# A nanobody against a protein-tyrosine-phosphatase

The target, a protein-tyrosine-phosphatase from Clupeocephala (possibly one domain of it): PVRSPEPTARLGQITDYLYIGNAKAAKDSSVIARLNISCVINATLDNSKPCLPSVDYVWVPVADSPETQLQEHFDTVADKIDKVRAQCGRVLVHCCAGVSRSATLCLAFLMKHCRMSLVEAHGLVKSRRPIIRPNAGFWKQLVEYEVKLRGTRSVMMVSSPIGLIPDLYEKDTRGLIPF

The starting binder, a 126-residue nanobody: DVQLVESGGGLVQAGGSLRLSCAASGFTFSTYNMYWGRQAPGKGREWVSGIRANGDKTAYASSVKGRFTISRDNAKNTLYLQMNNLKPEDTALYYCVKGLDPESDNYYFEEDLGYWGQGTQVTVSS

Structure prediction before any mutation:
């Protein structure tokens, strides 16, 4: 009798070749096989994985913290996703819950290689996995990455009672919990 | 198999005190932020209080700040809520909530806070 609001979906499909998910999905060899995933990008501090020698496992050891410099990995991860796509493979990008770290890396890829604005990229990923919510530090990093790639900002960081948040969330501030 | 078992609820007169406990199992308790939530009759769930995994930071909803104290004992895998100066509007089903990510330092929308237990009833008579 679980009444938890914990996500019922373990993964979402962003494009024909790109999936986002939680650690449970990434550790499930039947899911990896069934979806023909050829590359798994693990954005957690835990490098455990199933034994699937035909799958390329990439470990990005990062915490879900505003102080984590995830932007240092944006180009490398985005380029890896695009390389796998060009080789007709499929990529699963995951973190623990599939909410913050993995979402951020997917947004960076969509901006760099799919030429999307940050607001457009967020809209796409959110439509496919409604629970995504990059932390505030990752939002700052994504905004600066958009400037680097496009010279513009489609998302602005604004003040709220819990600190800076993206303007996308401004009308929802009454429901925000500080940690 | 995450399990969160709340206890310590009951009937109490306004101005009184209760101490809620939550026994947690099925996960590494010490690595997750934990929360208390509640649901008053006819209303939606709301966040009450939170405490970081290592216990170094706490936060409270404005309606309970100064009256409620959250704490945790990581050696016993137990979360606590000390509720003082209880008011009739505190009447609700109180839930223990496990955060979504280990050692996450991310904000949450109230509806996506985490895994909720089954709850313990607190009734405050006037």
């Amino acid at each position: 009798p679980v009444r938890s609001p914990e996500p019922t979906a373990r993964l979402g499909q962003i494009t024909d070749y790109l999936y986002i998910g939680n650690a449970k999905a990434a550790k499930d060899s039947s899911v990896i096989a069934r979806l023909n995933i050829s590359c798994v990008i693990n954005a957690t501090l835990d490098n455990s994985k199933p034994c699937l020698p035909s799958v390329d496992y990439v470990w990005v050891p990062v915490a879900d913290s505003p102080e984590t410099q995830l932007q240092e990995h944006f180009d490398t991860v985005a380029d890896k996703i695009d390389k796998v796509r060009a080789q007709c493979g499929r990529v699963l990008v995951h973190c623990c819950a599939g909410v913050s770290r993995s979402a951020t890396l997917c947004l960076a890829f969509l901006m760099k290689h799919c030429r999307m604005s940050l607001v457009e990229a967020h809209g796409l990923v959110k439509s496919r996995r409604p629970i995504i919510r990059p932390n505030a530090g990752f939002w700052k990093q994504l905004v600066e990455y958009e400037v680097k790639l496009r010279g513009t900002r489609s998302v602005m960081m604004v003040s709220s009672p819990i600190g800076l948040i993206p303007d996308l969330y401004e009308k929802d501030t009454r429901g925000l919990i500080p940690f | 198999d995450v399990q969160l078992v709340e206890s310590g609820g009951g009937l109490v007169q306004a101005g009184g005190s209760l101490r809620l406990s939550c026994a947690a199992s099925g996960f590494t308790f010490s690595t997750y932020n934990m929360y208390w939530g509640r649901q008053a009759p006819g209303k939606g769930r709301e966040w009450v209080s939170g405490i970081r995994a290592n216990g170094d930071k706490t936060a409270y909803a404005s309606s309970v700040k100064g009256r409620f104290t959250i704490s945790r004992d990581n050696a016993k895998n137990t979360l606590y809520l000390q509720m003082n100066n209880l008011k009739p509007e505190d009447t609700a089903l109180y839930y223990c909530v496990k955060g979504l990510d280990p050692e996450s330092d991310n904000y949450y929308f109230e509806e996506d806070l985490g895994y909720w237990g089954q709850g313990t009833q607190v009734t405050v008579s006037s």

The site is mostly loops, with some helix and strand. It includes the target's Asp64, Cys96, the region from Pro130 to Trp139 and much of the tail from Ile162 to Phe179. Numbering is sequential along each chain, rather than by an antibody scheme.

All structures and binding effects here are computed, and experiments would be needed to confirm them. Each candidate is compared with the reference, the best design so far. Initially that is the starting nanobody, which the modelling cannot place reliably on the target.

## The three CDR loops

What does glycine in place of the binder's Tyr108 do? The contacts of this CDR3 tyrosine are unknown. The change is expected to hurt, and the binder's position stays uncertain. Glycine may leave the loop too flexible.

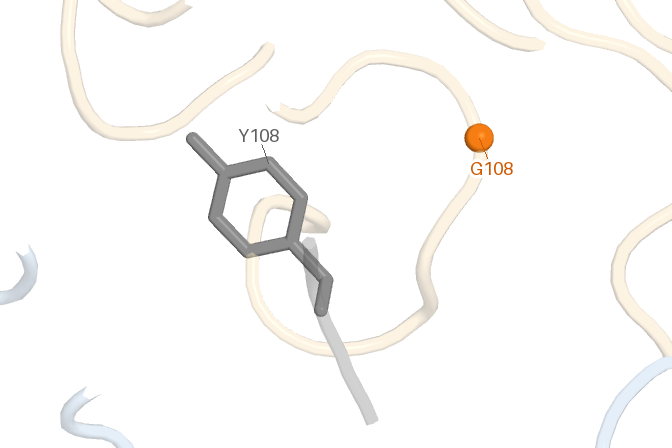
Glycine (orange) replaces Tyr108 (gray), with the old binder overlaid on the new pose and no target residue (blue in the close-ups) near enough to draw. The close-ups each come from a single predicted structure, whose polar contacts are dashed; only those that persist from model to model count as bonds in the text.

How does serine in place of the binder's Thr31 fare? This CDR1 threonine has no established partner. Predicted binding is about the same, still without a dependable pose, so the reference stays. Losing one methyl group seems to matter little here.

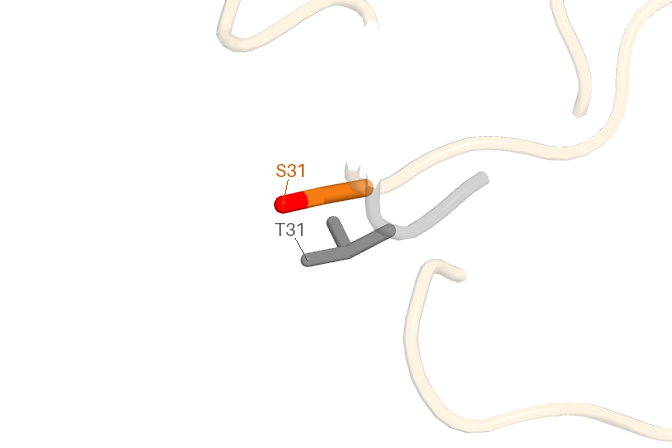
Serine replaces Thr31, with no target residue close enough to show.

What about isoleucine in place of the binder's Pro102, in CDR3, whose contacts are also unknown? The candidate underperforms in silico and remains unplaced. Proline restricts the backbone, so removing it may loosen the loop.

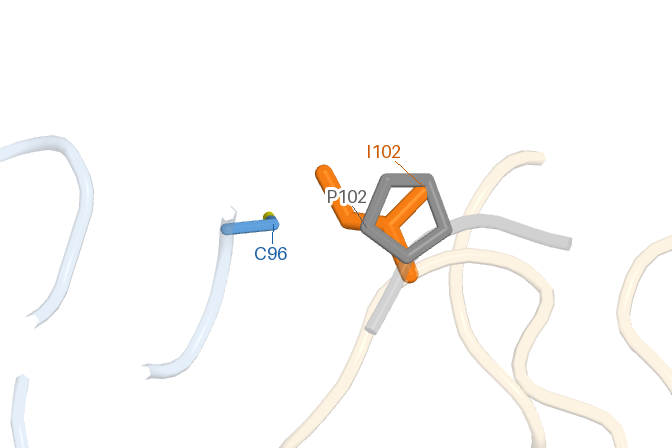
Isoleucine replaces Pro102, shown with the target's Cys96.

What follows from arginine in place of Glu110 together with leucine in place of Tyr115? Neither of these binder CDR3 residues has known contacts. The pair is predicted to bind more weakly, with no reliable placement. The charge reversal and the loss of the ring cannot be judged separately.

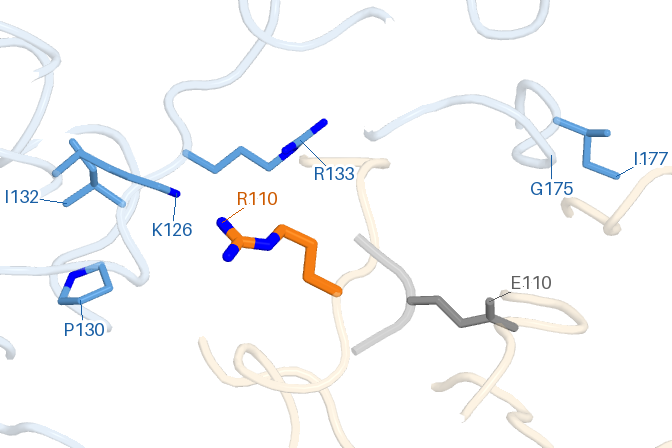
Arginine replaces Glu110, shown with the target's Lys126, Pro130, Ile132, Arg133, Gly175 and Ile177.

How does the binder respond to glycine in place of Asn106, another CDR3 residue without a defined partner? The change is expected to hurt, and the pose is unresolved. Lost hydrogen-bonding groups or added flexibility could be responsible.

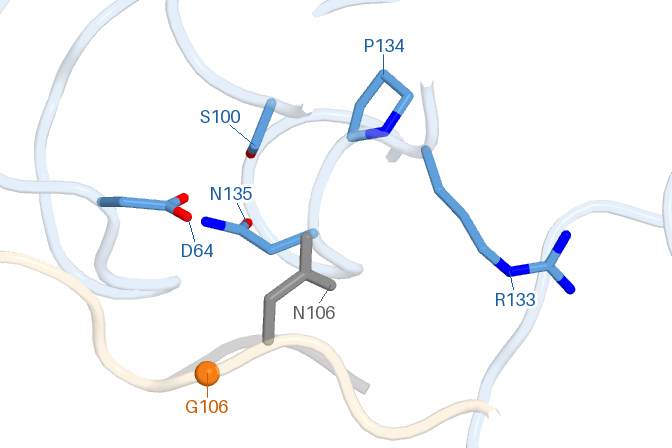
Glycine replaces Asn106, shown with the target's Asp64, Ser100, Arg133, Pro134 and Asn135.

What happens with tryptophan in place of the binder's Arg52? What this CDR2 arginine touches is unclear. In silico, the candidate underperforms. It trades a flexible, charged side chain for a bulky ring, but has no trustworthy contacts to explain the result.

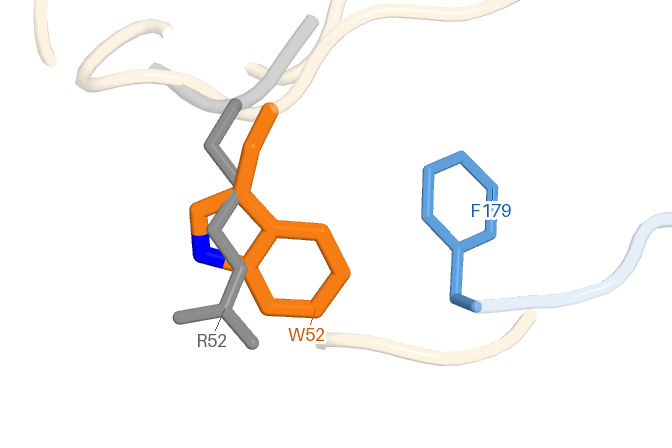
Tryptophan replaces Arg52, shown with the target's Phe179.

And proline in place of the binder's Lys57 in CDR2, with asparagine in place of its Asp101 in CDR3? Neither old residue has assigned contacts. Weaker binding is predicted, and the placement stays doubtful. Two charges disappear and the backbone is constrained, so the cause cannot be isolated.

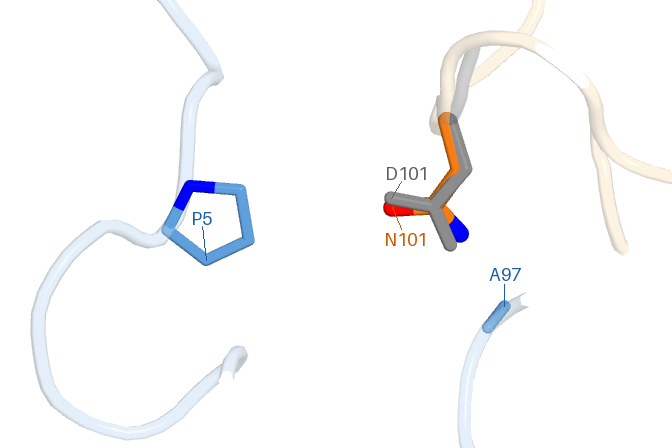
Asparagine replaces Asp101, shown with the target's Pro5 and Ala97 and with the old binder overlaid on the new pose.

What does valine in place of the binder's Tyr108 do? The reference is still the starting design, where this tyrosine's partners are unknown. The candidate outperforms in silico and becomes the reference. It has a credible pose, in which Val108 forms a backbone-to-backbone hydrogen bond with the target's Ile177 and rests against the tail. Valine favors an extended backbone, which may help this pairing form.

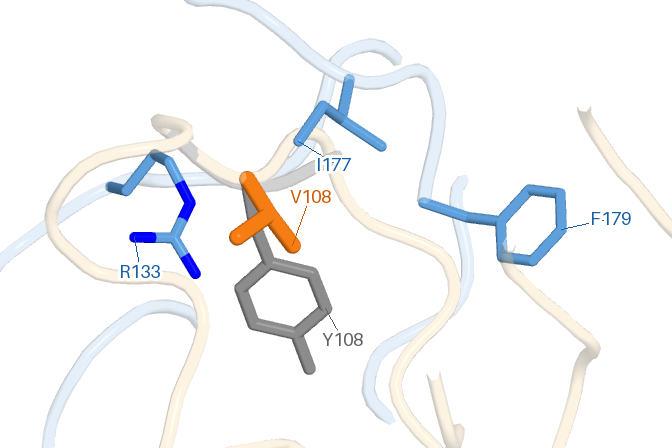
Valine replaces Tyr108, shown with the target's Arg133, Ile177 and Phe179.

## The target's tail and Arg133 loop

How do phenylalanine in place of Tyr35 and threonine in place of Asn106 fare together? The binder's Tyr35, in CDR1, lies against the target's Phe179 and hydrogen-bonds to its backbone. The binder's Asn106 bonds to the backbone of the target's Arg133 and touches Asn135.

The modelled interface improves, and both changes pass into the reference. Phe35 contacts the target's Ile177 and Phe179, while Thr106 hydrogen-bonds to its Asp64 and touches its Arg133. Elsewhere, the binder's Tyr107 gains the target's Trp139 but loses Ile162, and the binder's Trp116 reaches the target's Ser4. A nonpolar ring plausibly suits the hydrophobic tail, though neither change can be credited alone.

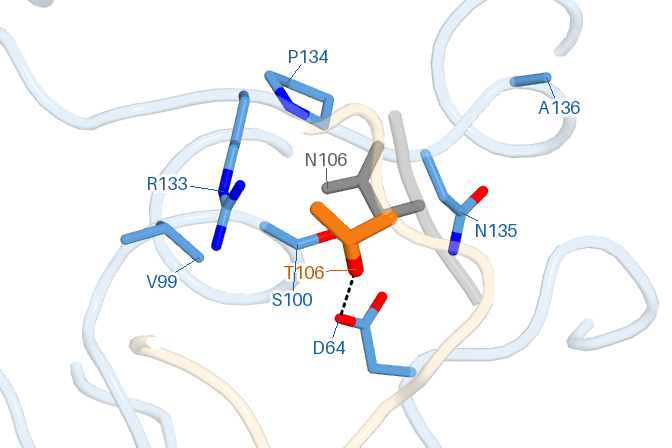
Threonine replaces Asn106, shown with the target's Asp64, Val99, Ser100 and Arg133 through Ala136.

What is the effect of isoleucine in place of the binder's Glu110? The glutamate pairs its backbone with the target's Gly175 and leans on both Gly175 and Ile177. The candidate is predicted to bind much more weakly, and its pose is no longer reliable. Perhaps a branched side chain fits poorly where the glutamate meets Ile177.

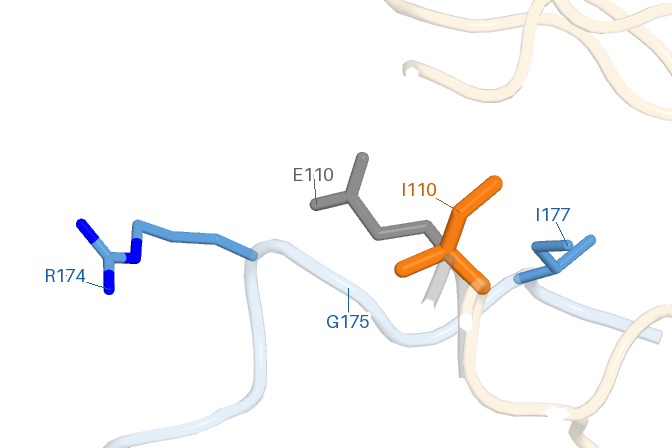
Isoleucine replaces Glu110, shown with the target's Arg174, Gly175 and Ile177.

What about tyrosine in place of the binder's Val108? The valine touches the target's Ile177 and shares a backbone hydrogen bond with it. This reversion is expected to help, and it is carried forward.

Tyr108 keeps that bond and spreads across the target's Arg133, Ile177 and Phe179. The binder's Thr106 exchanges its bond to the target's Asp64 for one to the Arg133 backbone. The binder's Ala59 and Glu110 lose touch with the target's Pro178 and Ile177, respectively. Valine was preferred in the starting design, so the ring's broader contact seems to pay off only with Phe35, Thr106 or both present.

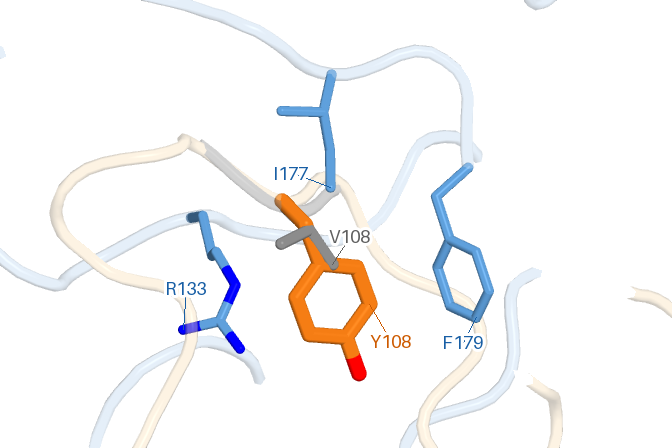
Tyrosine replaces Val108, shown with the target's Arg133, Ile177 and Phe179.

How does isoleucine in place of the binder's Glu110 fare on this reference? The glutamate now makes only its backbone bond with the target's Gly175. Tighter binding is predicted, and the candidate becomes the reference.

Ile110 sits against the target's Gly175 and forms backbone bonds with both Arg174 and Gly175. The binder's Phe109 gains contact with the target's Arg174, and its Glu111 pairs with that residue's backbone. Meanwhile the binder's Asp101 loses a bond to the target's Ala97 backbone, and Thr106 no longer packs against the target's Arg133.

The two isoleucine candidates differ only at binder position 108. Tyr108 may set the tail so that isoleucine, which favors extended strands, has room to lengthen the backbone pairing.

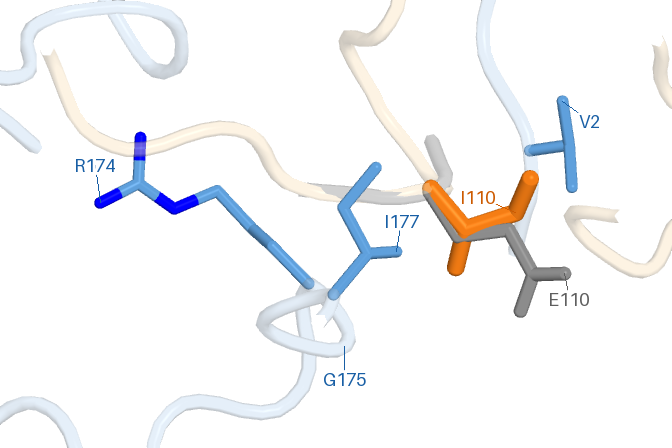
Isoleucine replaces Glu110, shown with the target's Val2, Arg174, Gly175 and Ile177.

## Around the target's Phe179 and Asn135

What does tryptophan in place of the binder's Asn33 do? This CDR1 asparagine touches the target's Phe179. The modelled interface deteriorates sharply, leaving no dependable pose. The binder's Phe35 and Tyr108 already surround Phe179, so a large ring probably lacks room.

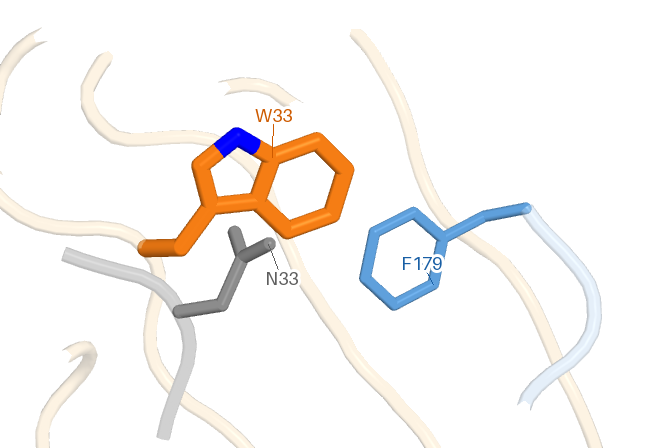
Tryptophan replaces Asn33, shown with the target's Phe179.

How does leucine in place of the binder's Thr106 compare? The threonine rests against the target's Asn135. The candidate underperforms by a wide margin in silico and cannot be placed with confidence. Together with the glycine result, this suggests that the polar surroundings suit a compact side chain able to hydrogen-bond.

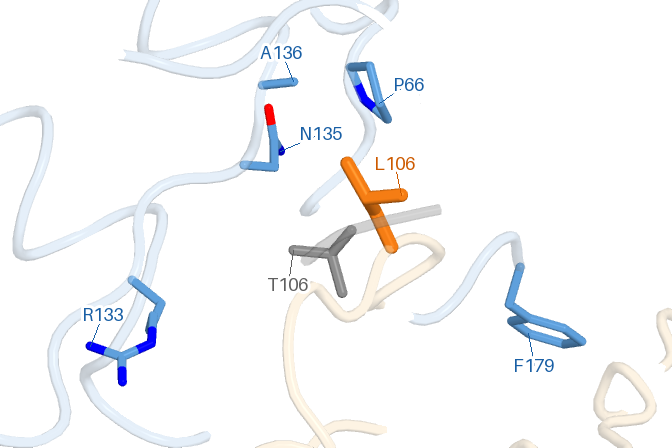
Leucine replaces Thr106, shown with the target's Pro66, Arg133, Asn135, Ala136 and Phe179.

What happens with serine in place of the binder's Tyr107? The tyrosine nestles among the target's Asn135, Ala136, Trp139, Ile162, Ile165, Pro166, Tyr169 and Leu176. Its backbone hydrogen-bonds to the target's Arg133, and its hydroxyl to the Leu164 backbone. The change is expected to hurt greatly, and a reliable pose is lost. Serine is presumably too short to fill this largely hydrophobic pocket or reach Leu164.

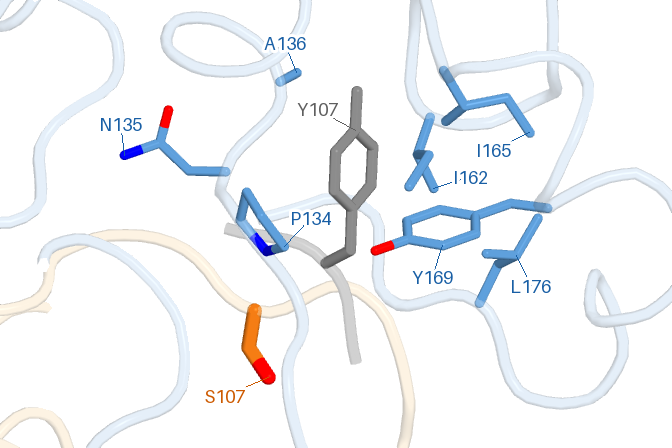
Serine replaces Tyr107, shown with the target's Pro134, Asn135, Ala136, Ile162, Ile165, Tyr169 and Leu176.

## The whole interface

The best design overall carries Phe35, Thr106 and Ile110, with the original Tyr108 restored. It far outperforms the start in silico, and its interface is predicted with confidence.

Its sequence: DVQLVESGGGLVQAGGSLRLSCAASGFTFSTYNMFWGRQAPGKGREWVSGIRANGDKTAYASSVKGRFTISRDNAKNTLYLQMNNLKPEDTALYYCVKGLDPESDTYYFIEDLGYWGQGTQVTVSS

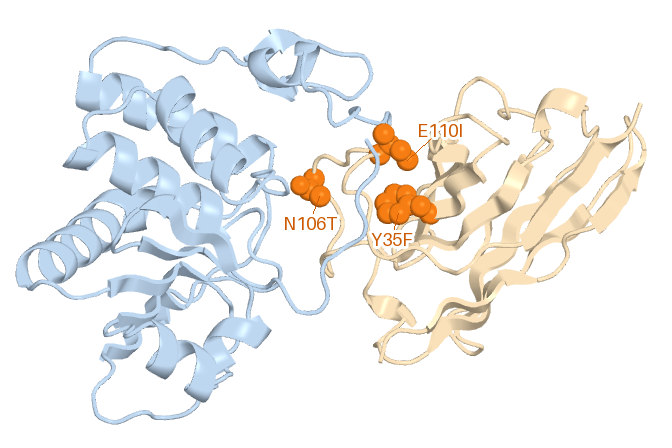
The final complex shows the target in pale blue, the binder in pale orange and the side chains that differ from the start as orange spheres.

The predictions favor a CDR3 that fills the pocket by the target's Trp139 with Tyr107 and runs alongside its tail, pairing backbones through binder positions 108, 110 and 111. The tail's last residues, Ile177 to Phe179, suit the aromatic binder residues Phe35, Trp47 and Tyr108. Isoleucine is favored at binder position 110 with Tyr108 present, but not with Val108.

Other modelled contacts were never tested singly. The binder's Phe109 lies against the target's Tyr169 and Leu176, among others. Its Asp101 and Asp112 form salt bridges with the target's Arg133 and Arg174, respectively, although Asp101 also sits near the like-charged target Asp64.

On the binder, the predictions favor a modest side chain at 33, a compact polar one at 106 and keeping Pro102 and Arg52. They argue against tryptophan at 33 or 52, glycine at 106 or 108, leucine at 106 and shrinking Tyr107 to serine.